# Sequence edits in a minibinder against a thiol peroxidase

The target was a thiol peroxidase from Bacteroidota.

Target sequence: MNKKNKHQLLCTTLVLAASCFSITNGAFAQGKTAVNQSTKANKTAHMEETNGTTITLGGNTIHTVGKLPAVGTQVKDFTLTAVDLKEKTFSDYKGKYVIMNIFPSVNTGICSKSVRKFNEEAASLKNTTVLCISKDLPFAQKEFCGAQGIDHVVMLSDFRNDFGNTYGVQIKDGPMKGLLSRAVIVVDPEGKIVYEQQVPEIGQEPDYTAAKAAIK

Starting binder sequence: DHELEAAARISEMMIRYLEREIRYLKVYIRYFVTDEREKRRYERRIRAMEKLLRAAKRQLAEIRRYMRSQ

Folding the sequences together gives this model.
């Protein structure tokens, strides 16, 4: 280690701070530090105690805009866009069990795995429709399904709709702000929610076994 | 010593920020980046941040050691 004196310690700290500013394009100085984040987090936490859910992205805390509808309640009405650009509502699937597999994007490895997993398992589920819901454009969903041989699930897009806010699953902050978080909802043929999971870490797979067990 | 306390605080802030940002970028690359050239650009940035993080940790330790010796 080089010579230690007060002046050298202060100068080195300034050089490191300048490097941090340069690498982060100034984000460090804009109050995204632990100190400034604590002050901002207190204000954000107050608002979120009234509205959202706390989850993680690679271990970092992020928040949704709201909470999933409670188990035992009726499904909230929604409008989503299918790969042919036609709108769909819950009534299009009434009379069947409905699994809503909600995720950020088909273009992520872990999210695409859930779509493939449910696609494989959907063929064996009686009187059940699986909806795979994301903010992807319908064009991207169509390309994904064609490339991956996905033909047993229904891809639905929230790119121009409000499902993410209605169901409280849209991500409110962090680098994935605006995308949907990971969640699974199971709805019975009468429209009652019988199972729900807000996946606590974006990189974690949903509980496929629990979701399937909710189907009678 | 106000100046050294401020330097330690700045070093702590850099460490917390860099650790969080590195985790965010690693997850972002994993989930959202499919283009290999873009992925390599992010990976270079992550390596630079990791080097800076190690330097910030060493600096904080040196500041604290100096303060204990005073």
């Amino acid at each position: 280690m080089n010579k230690k004196n007060k002046h050298q310690l202060l100068c080195t700290t300034l050089v490191l701070a300048a490097s941090c500013f340069s690498i982060t394009n100034g984000a460090f100085a804009q109050g995204k530090t632990a100190v400034n984040q604590s002050t901002k987090a207190n204000k954000t936490a107050h608002m979120e105690e009234t509205n959202g859910t706390t989850i993680t992205l690679g271990g970092n805390t992020i928040h949704t805009v709201g909470k999933l509808p409670a188990v035992g309640t009726q499904v909230k009405d929604f409008t989503l866009t299918a790969v042919d650009l036609k709108e769909k509502t819950f009534s299009d699937y009434k009379g069947k069990y409905v699994i809503m597999n909600i995720f950020p994007s088909v273009n992520t490895g872990i999210c695409s795995k859930s779509v493939r997993k449910f696609n494989e398992e959907a063929a064996s589920l009686k009187n059940t429709t699986v909806l795979c819901i994301s903010k992807d454009l319908p064009f991207a969903q169509k390309e994904f399904c064609g490339a991956q041989g996905i033909d047993h699930v229904v891809m639905l897009s929230d790119f121009r709709n409000d499902f993410g806010n209605t169901y409280g699953v849209q991500i409110k902050d962090g680098p994935m702000k605006g995308l949907l978080s990971r969640a699974v909802i199971v709805v019975d043929p009468e429209g009652k929610i019988v199972y729900e999971q807000q996946v606590p870490e974006i990189g974690q797979e949903p509980d496929y076994t629990a979701a399937k067990a909710a189907i009678k | 010593d106000h100046e050294l306390e401020a330097a330690a605080r700045i070093s702590e802030m850099m460490i917390r920020y860099l650790e969080r940002e590195i985790r965010y970028l690693k997850v972002y690359i994993r989930y959202f980046v499919t283009d290999e050239r873009e992925k390599r650009r992010y990976e270079r940035r992550i390596r630079a941040m990791e080097k800076l993080l190690r330097a910030a940790k060493r600096q904080l330790a040196e500041i604290r050691r100096y303060m204990r010796s005073q």

All structures and outcomes were computed rather than measured, with each edit's effect inferred from how a model judged the predicted interface.

## 1. Y to Q at position 24

Changing Y to Q at position 24, in the binder's first helix, was predicted to be tolerated, and the starting design remained the running best. The tyrosine had rested against target N60 and P175, whereas glutamine found no lasting partner. Binder R23 also lost its hydrogen bond and packing with target N60. In this pose, those contacts apparently counted for little.

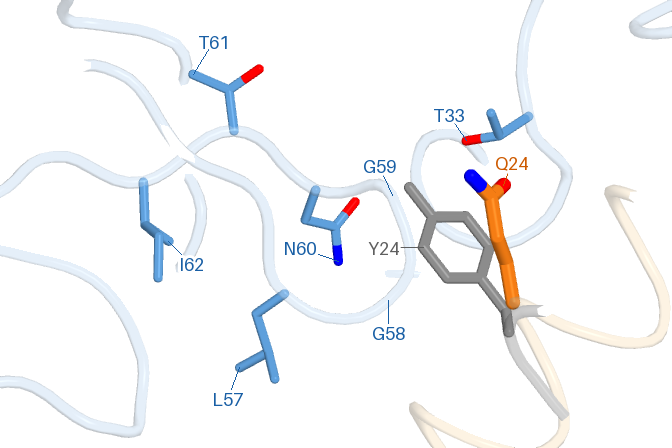
Y to Q at position 24, with the old side chain in gray, the new one in orange, and target residues including L57, G58 and N60 in blue. Only one of the repeated predictions is pictured each time, with dashes for its possible hydrogen bonds; the text goes by what most predictions agree on, which may be fewer bonds.

## 2. R to Y at position 20

The design with R to Y at position 20, also in the first helix, came out level in the prediction and was not kept. Arginine had hydrogen-bonded to target Q37, while the aromatic ring lay against target A34 and V35. Binder R23 lost its hydrogen bond to target N60. The new nonpolar contact may have roughly offset the polar losses.

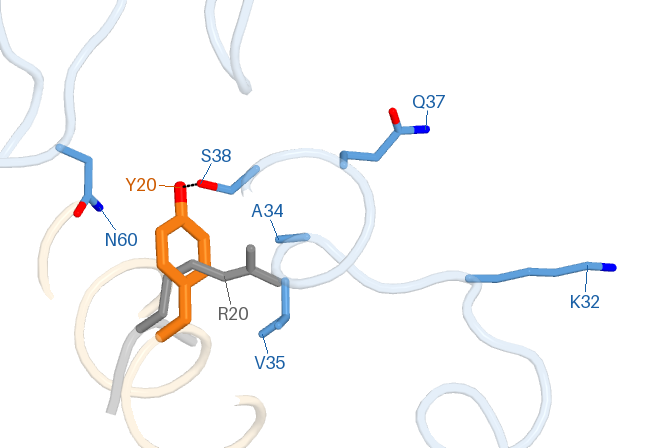
R to Y at position 20, shown with target A34, V35, Q37 and N60.

## 3. Q to S at position 59

In the second helix, Q to S at position 59 was predicted to be tolerated, leaving the running best unchanged. Glutamine had hydrogen-bonded to target T13 and the backbone of L9, and lain against T12 and L16. The shorter serine only grazed the target, the pose shifted, and binder R23 parted from target N60. The contacts did not explain why these losses cost so little.

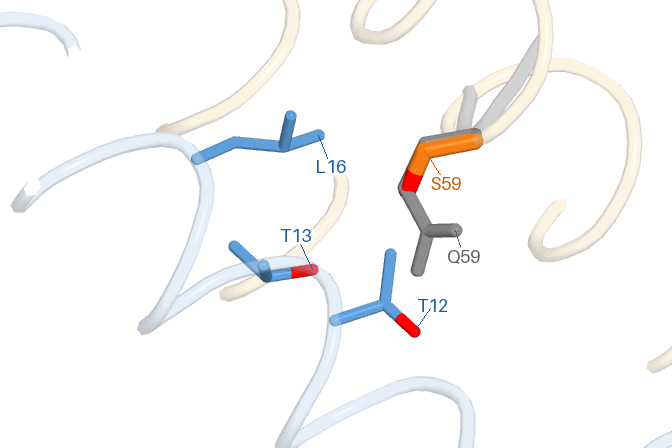
Q to S at position 59 near target T12, T13 and L16, with the old binder laid onto the new pose.

## 4. A to L at position 56

An edit of A to L at position 56 came out neither ahead nor behind in the prediction and was set aside. Leucine reached from the second helix to pack against target L16, which alanine had hardly met. However, the pose moved, and binder I10 and M14 lost contact with target T13 and L16, respectively. Binder R23 also lost its hydrogen bond to target N60. A local gain was plausibly cancelled elsewhere.

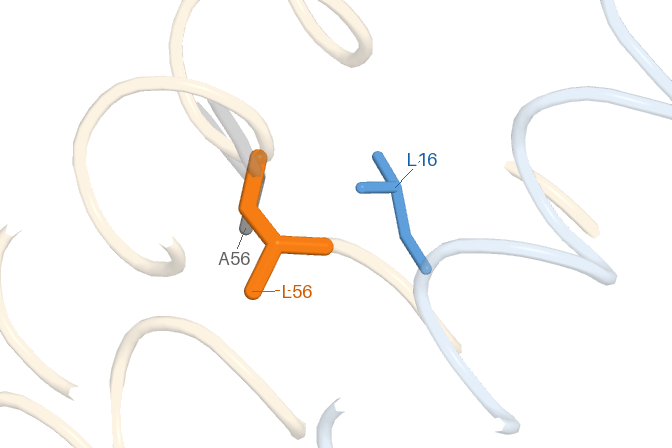
A to L at position 56, shown with target L16.

## 5. Y to E at position 66

With Y to E at position 66, near the end of the second helix, the design came out far ahead in the prediction and became the running best. Tyrosine had lain against target N5, K6 and L9, and glutamate kept only the contact with L9.

The pose shifted as well. Binder Y17 gained a hydrogen bond to target N107 and packing against L137, and binder R20 reached target L179. Meanwhile, binder L4 left target L9 and L10, and binder M13 left target F28. The benefit may have come from this reseating of the first helix against the target's loops more than from the glutamate's own contact.

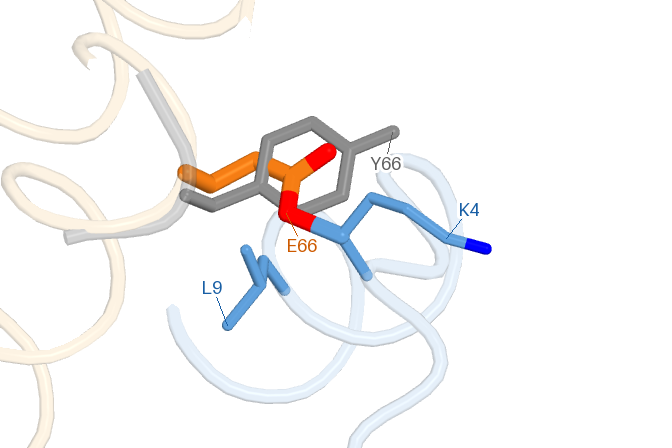
Y to E at position 66 near target K4 and L9, with the old binder laid onto the new pose.

## 6. M to R at position 49

Made on the design carrying E66, M to R at position 49 was predicted to be severely damaging and was discarded. Methionine, in the second helix, had sat against target I23. With arginine, the binder could not be placed reliably, so there were no new contacts to interpret. A charged group was probably a poor substitute for a flexible, nonpolar side chain beside isoleucine.

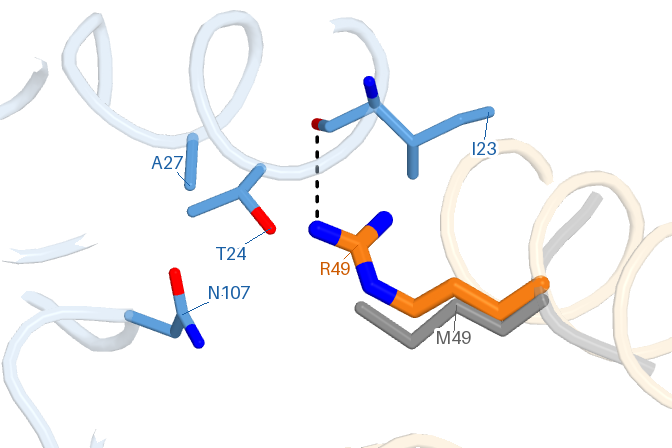
M to R at position 49, shown with target I23, T24, A27 and N107.

## 7. E to D at position 38

The edit of E to D at position 38 came out behind in the prediction, so the running best stood. Glutamate, in the second helix, had brushed target G31 and K32, and aspartate brushed only K32. Binder R23 gained a hydrogen bond to the backbone of target K177. With the charge preserved and so little contact lost, the setback had no clear explanation.

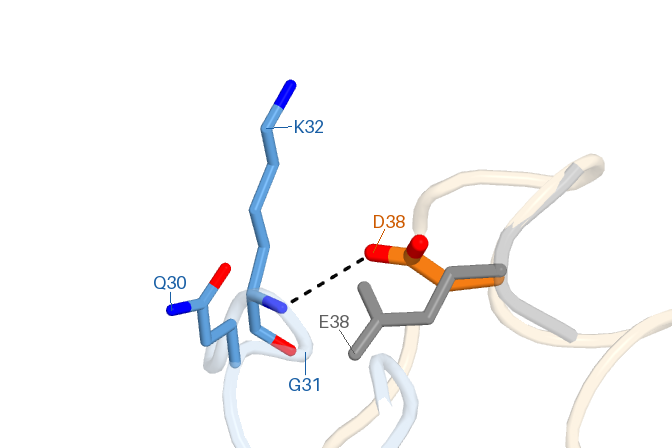
E to D at position 38, shown with target Q30, G31 and K32.

## 8. T to D at position 34

In the loop between the binder's helices, T to D at position 34 was predicted to be damaging and was dropped. Threonine had made faint contact with target N36, while aspartate had no steady partner. The pose shifted: binder Y17 left target C20, N107 and L137 for T24, and binder M14 picked up target C20 and F28. This resembled the starting arrangement, suggesting that the cost lay in unseating the first helix.

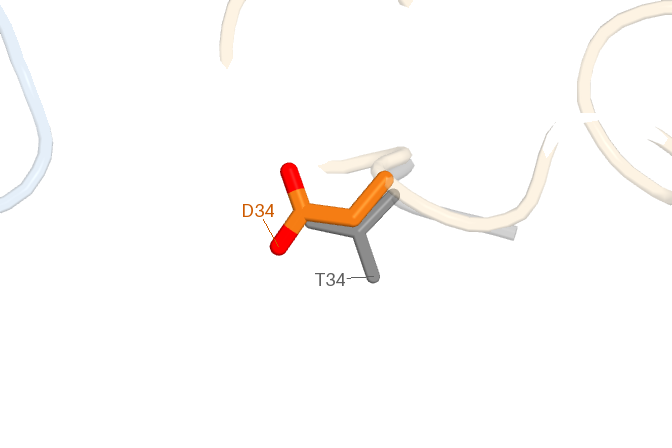
T to D at position 34, with the old binder laid onto the new pose and no target residue close enough to be drawn.

## 9. A to G at position 55

Changing A to G at position 55 was predicted to be advantageous, and G55 joined E66 in the running best. Both alanine and glycine only skimmed target L16 from the second helix, so the contacts did not account for the gain. Glycine usually destabilizes a helix, which made this result a poor basis for a general rule.

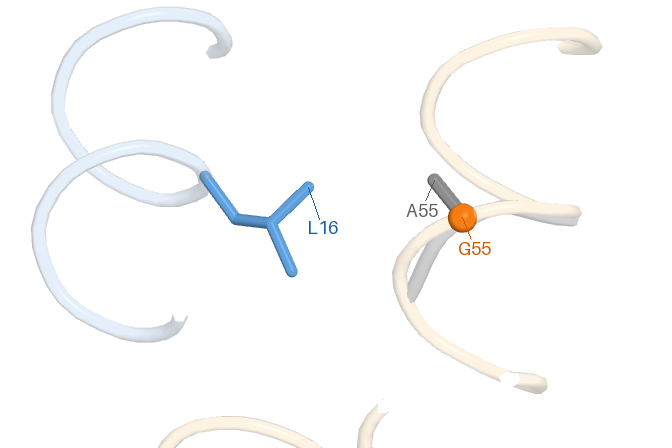
A to G at position 55, shown with target L16.

## 10. E to Q at position 21

The design with E to Q at position 21 came out ahead in the prediction and became the running best. Glutamate had hydrogen-bonded from the first helix to target S105 and N107, but its negative charge sat close to that of target D136. Glutamine, similar in shape but neutral, kept those bonds. Relief of the repulsion was the likely benefit, apparently outweighing a lost hydrogen bond between binder R23 and the backbone of target P175.

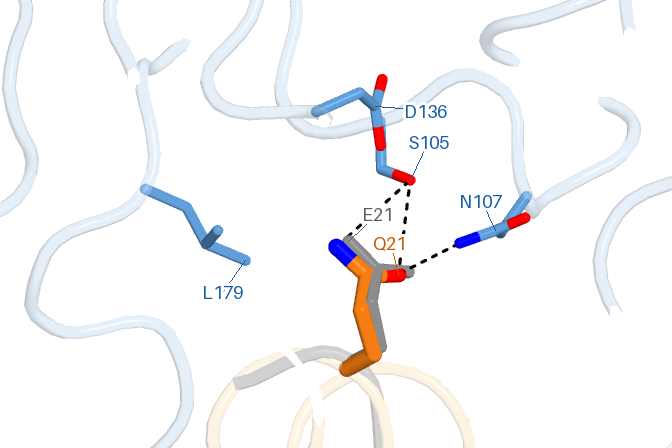
E to Q at position 21, shown with target S105, N107 and D136.

## 11. L to I at position 4

Near the start of the first helix, L to I at position 4 was predicted to be tolerated but was not carried forward. Both side chains leaned on target K6, and binder M13 gained contact with target L137. Either isomer seemed able to supply a nonpolar surface for the lysine's long side chain.

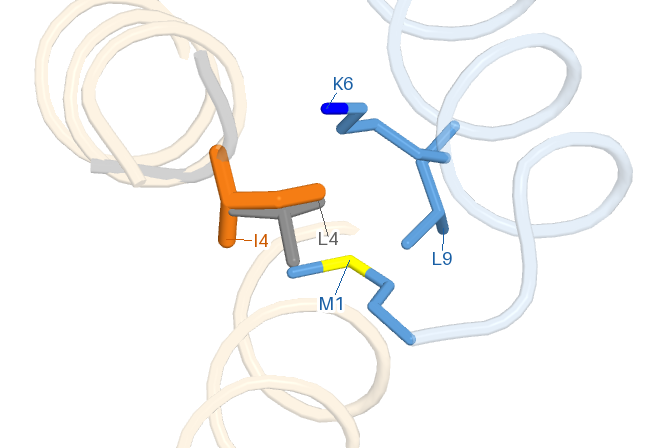
L to I at position 4, shown with target M1, K6 and L9.

## 12. E to R at position 62

Reversing a charge in the second helix, with E to R at position 62, left the design level in the prediction and the running best unchanged. Arginine lay against target L9 as glutamate had, and binder R23 regained its hydrogen bond to the backbone of target P175. Contact with the leucine probably relied on the hydrocarbon stretch that both side chains offered.

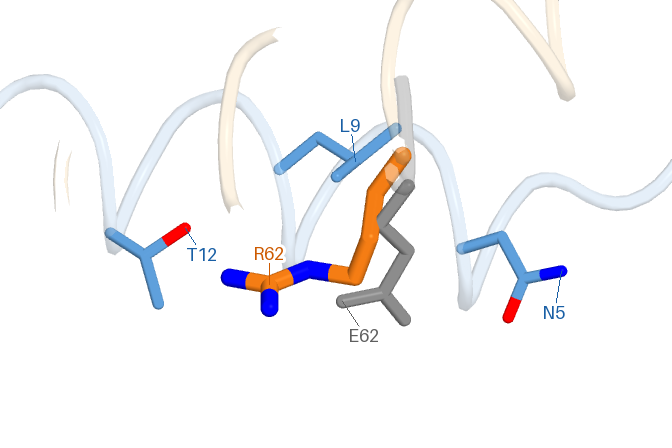
E to R at position 62, shown with target N5, L9 and T12.

## 13. Y to M at position 28

The first-helix edit of Y to M at position 28 was predicted to be tolerated, and the running best kept its tyrosine. Methionine gave up hydrogen bonds to target T33 and the backbone of I110, but retained packing with T108 and I110 and added C111. Binder Y24 gained target N107 and C111, and binder M13 gained target L137, while binder F32 lost target I202. The added packing may have compensated for the missing bonds.

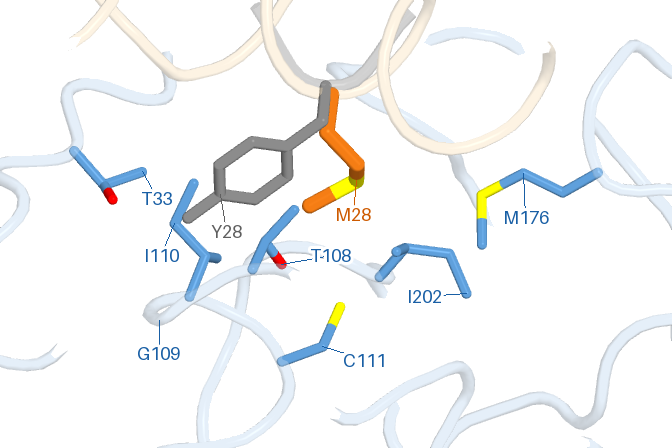
Y to M at position 28, shown with target T33, T108, I110 and C111.

## 14. Y to V at position 42

With Y to V at position 42, the design came out far behind in the prediction and was discarded. Tyrosine had reached from the second helix to hydrogen-bond with the backbone of target G109. Valine, short and lacking a hydroxyl, made no lasting contact. Binder L25 lost target N107, and binder F32 lost target G58. New contacts from binder Q21 to target D136 and binder V27 to target M176 did not compensate, suggesting that the tyrosine had served as an anchor.

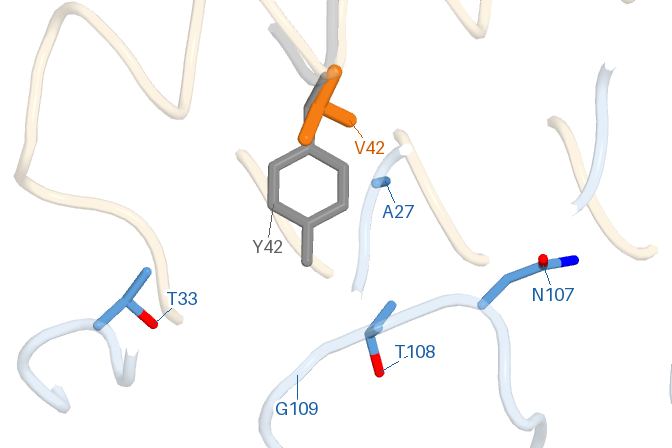
Y to V at position 42, shown with target N107, T108 and G109.

## 15. V to A at position 27

Trimming V to A at position 27 was predicted to be advantageous, and the edit entered the running best. Valine had met target L57 and P175 from the first helix, while alanine met only P175. A smaller side chain may have fitted more comfortably there, although the contacts alone did not show why.

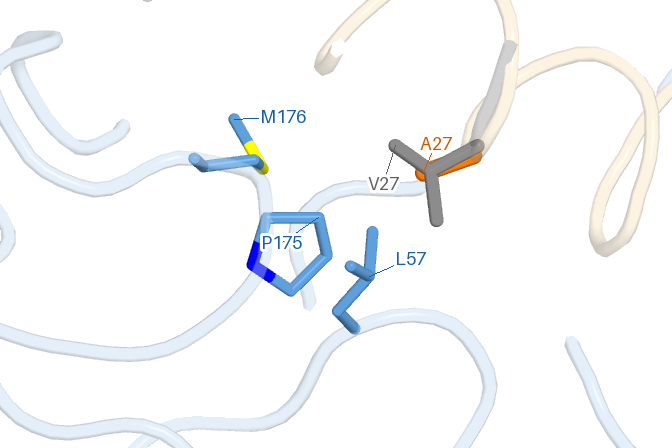
V to A at position 27, shown with target L57, P175 and M176.

## 16. L to Y at position 18

The design with L to Y at position 18, in the first helix, came out about even in the prediction and was not adopted. Leucine had rested on target C20, whereas tyrosine only grazed target L16. Binder M14 and L52 also lost target C20, and binder A48 lost target I23. The contacts left it unclear why this looser packing was tolerated.

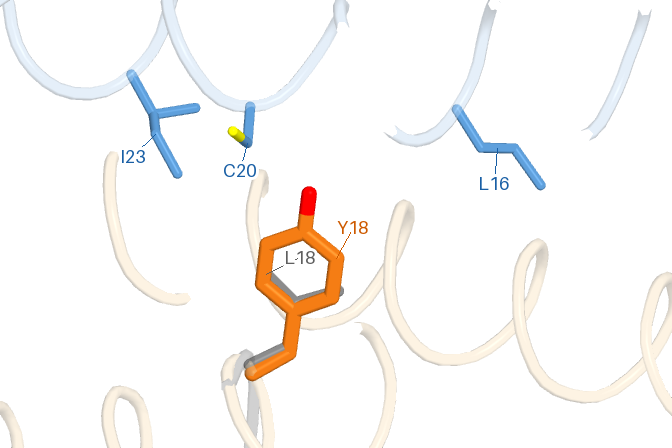
L to Y at position 18, shown with target L16, C20 and I23.

## 17. Y to E at position 31

Late in the first helix, Y to E at position 31 was predicted to be severely damaging, and the running best stood. Tyrosine had covered target L57, G58 and N60 and hydrogen-bonded to N60. With glutamate, the prediction gave no dependable placement of the binder. Losing the broad ring, bringing a charge next to the target's leucine, or both could have been responsible.

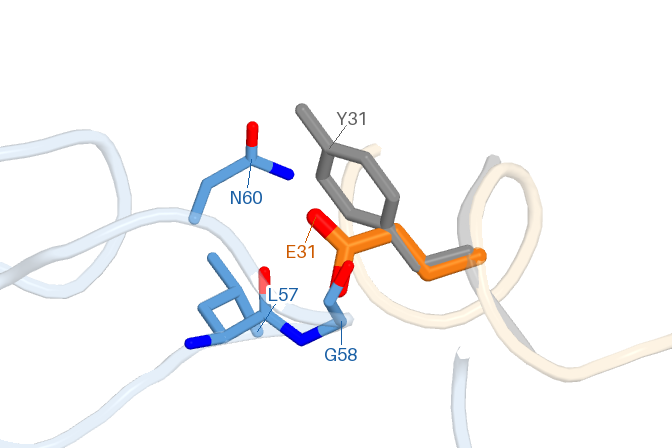
Y to E at position 31 near target L57, G58 and N60, with the variant laid onto the earlier design's pose.

## The best design and what the predictions favored

The best design combined E to Q at position 21, V to A at position 27, A to G at position 55 and Y to E at position 66. It came out far ahead of the start in the prediction, with a confidently modelled interface.

Final binder sequence: DHELEAAARISEMMIRYLERQIRYLKAYIRYFVTDEREKRRYERRIRAMEKLLRGAKRQLAEIRREMRSQ

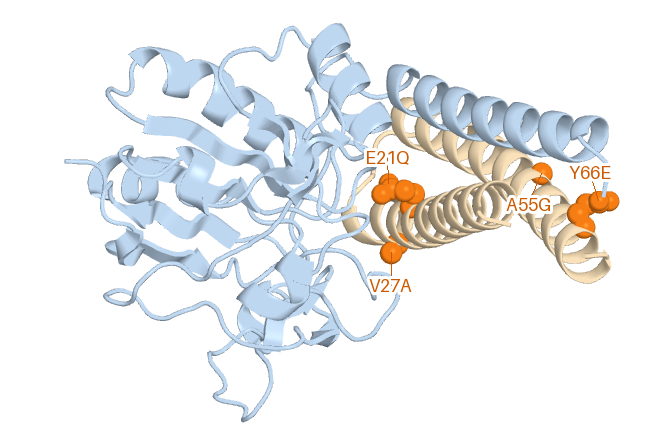
The whole final complex, with the target in pale blue, the binder in pale orange and the side chains that differ from the start as orange spheres.

The predictions favored a first helix seated against the target's loops, with binder Y17, Q21 and Y24 hydrogen-bonding to the stretch from target S105 to T108. That seating emerged with glutamate in place of tyrosine at binder position 66. Binder Y24 and Q59 had been replaceable in the starting pose, but neither was retested afterward.

The clearest preferences in the binder were for tyrosine at 31 against target L57, G58 and N60, tyrosine at 42 reaching the backbone of target G109, and nonpolar methionine at 49 against target I23, though each rested on a single substitution. A neutral amide suited position 21 beside target D136, and small residues suited 27 and 55. Positions 4, 18, 28 and 62 accepted the alternatives tried. The predictions favored avoiding negative charge at 21 and 31, arginine at 49, a short side chain at 42, and aspartate at 34 or 38.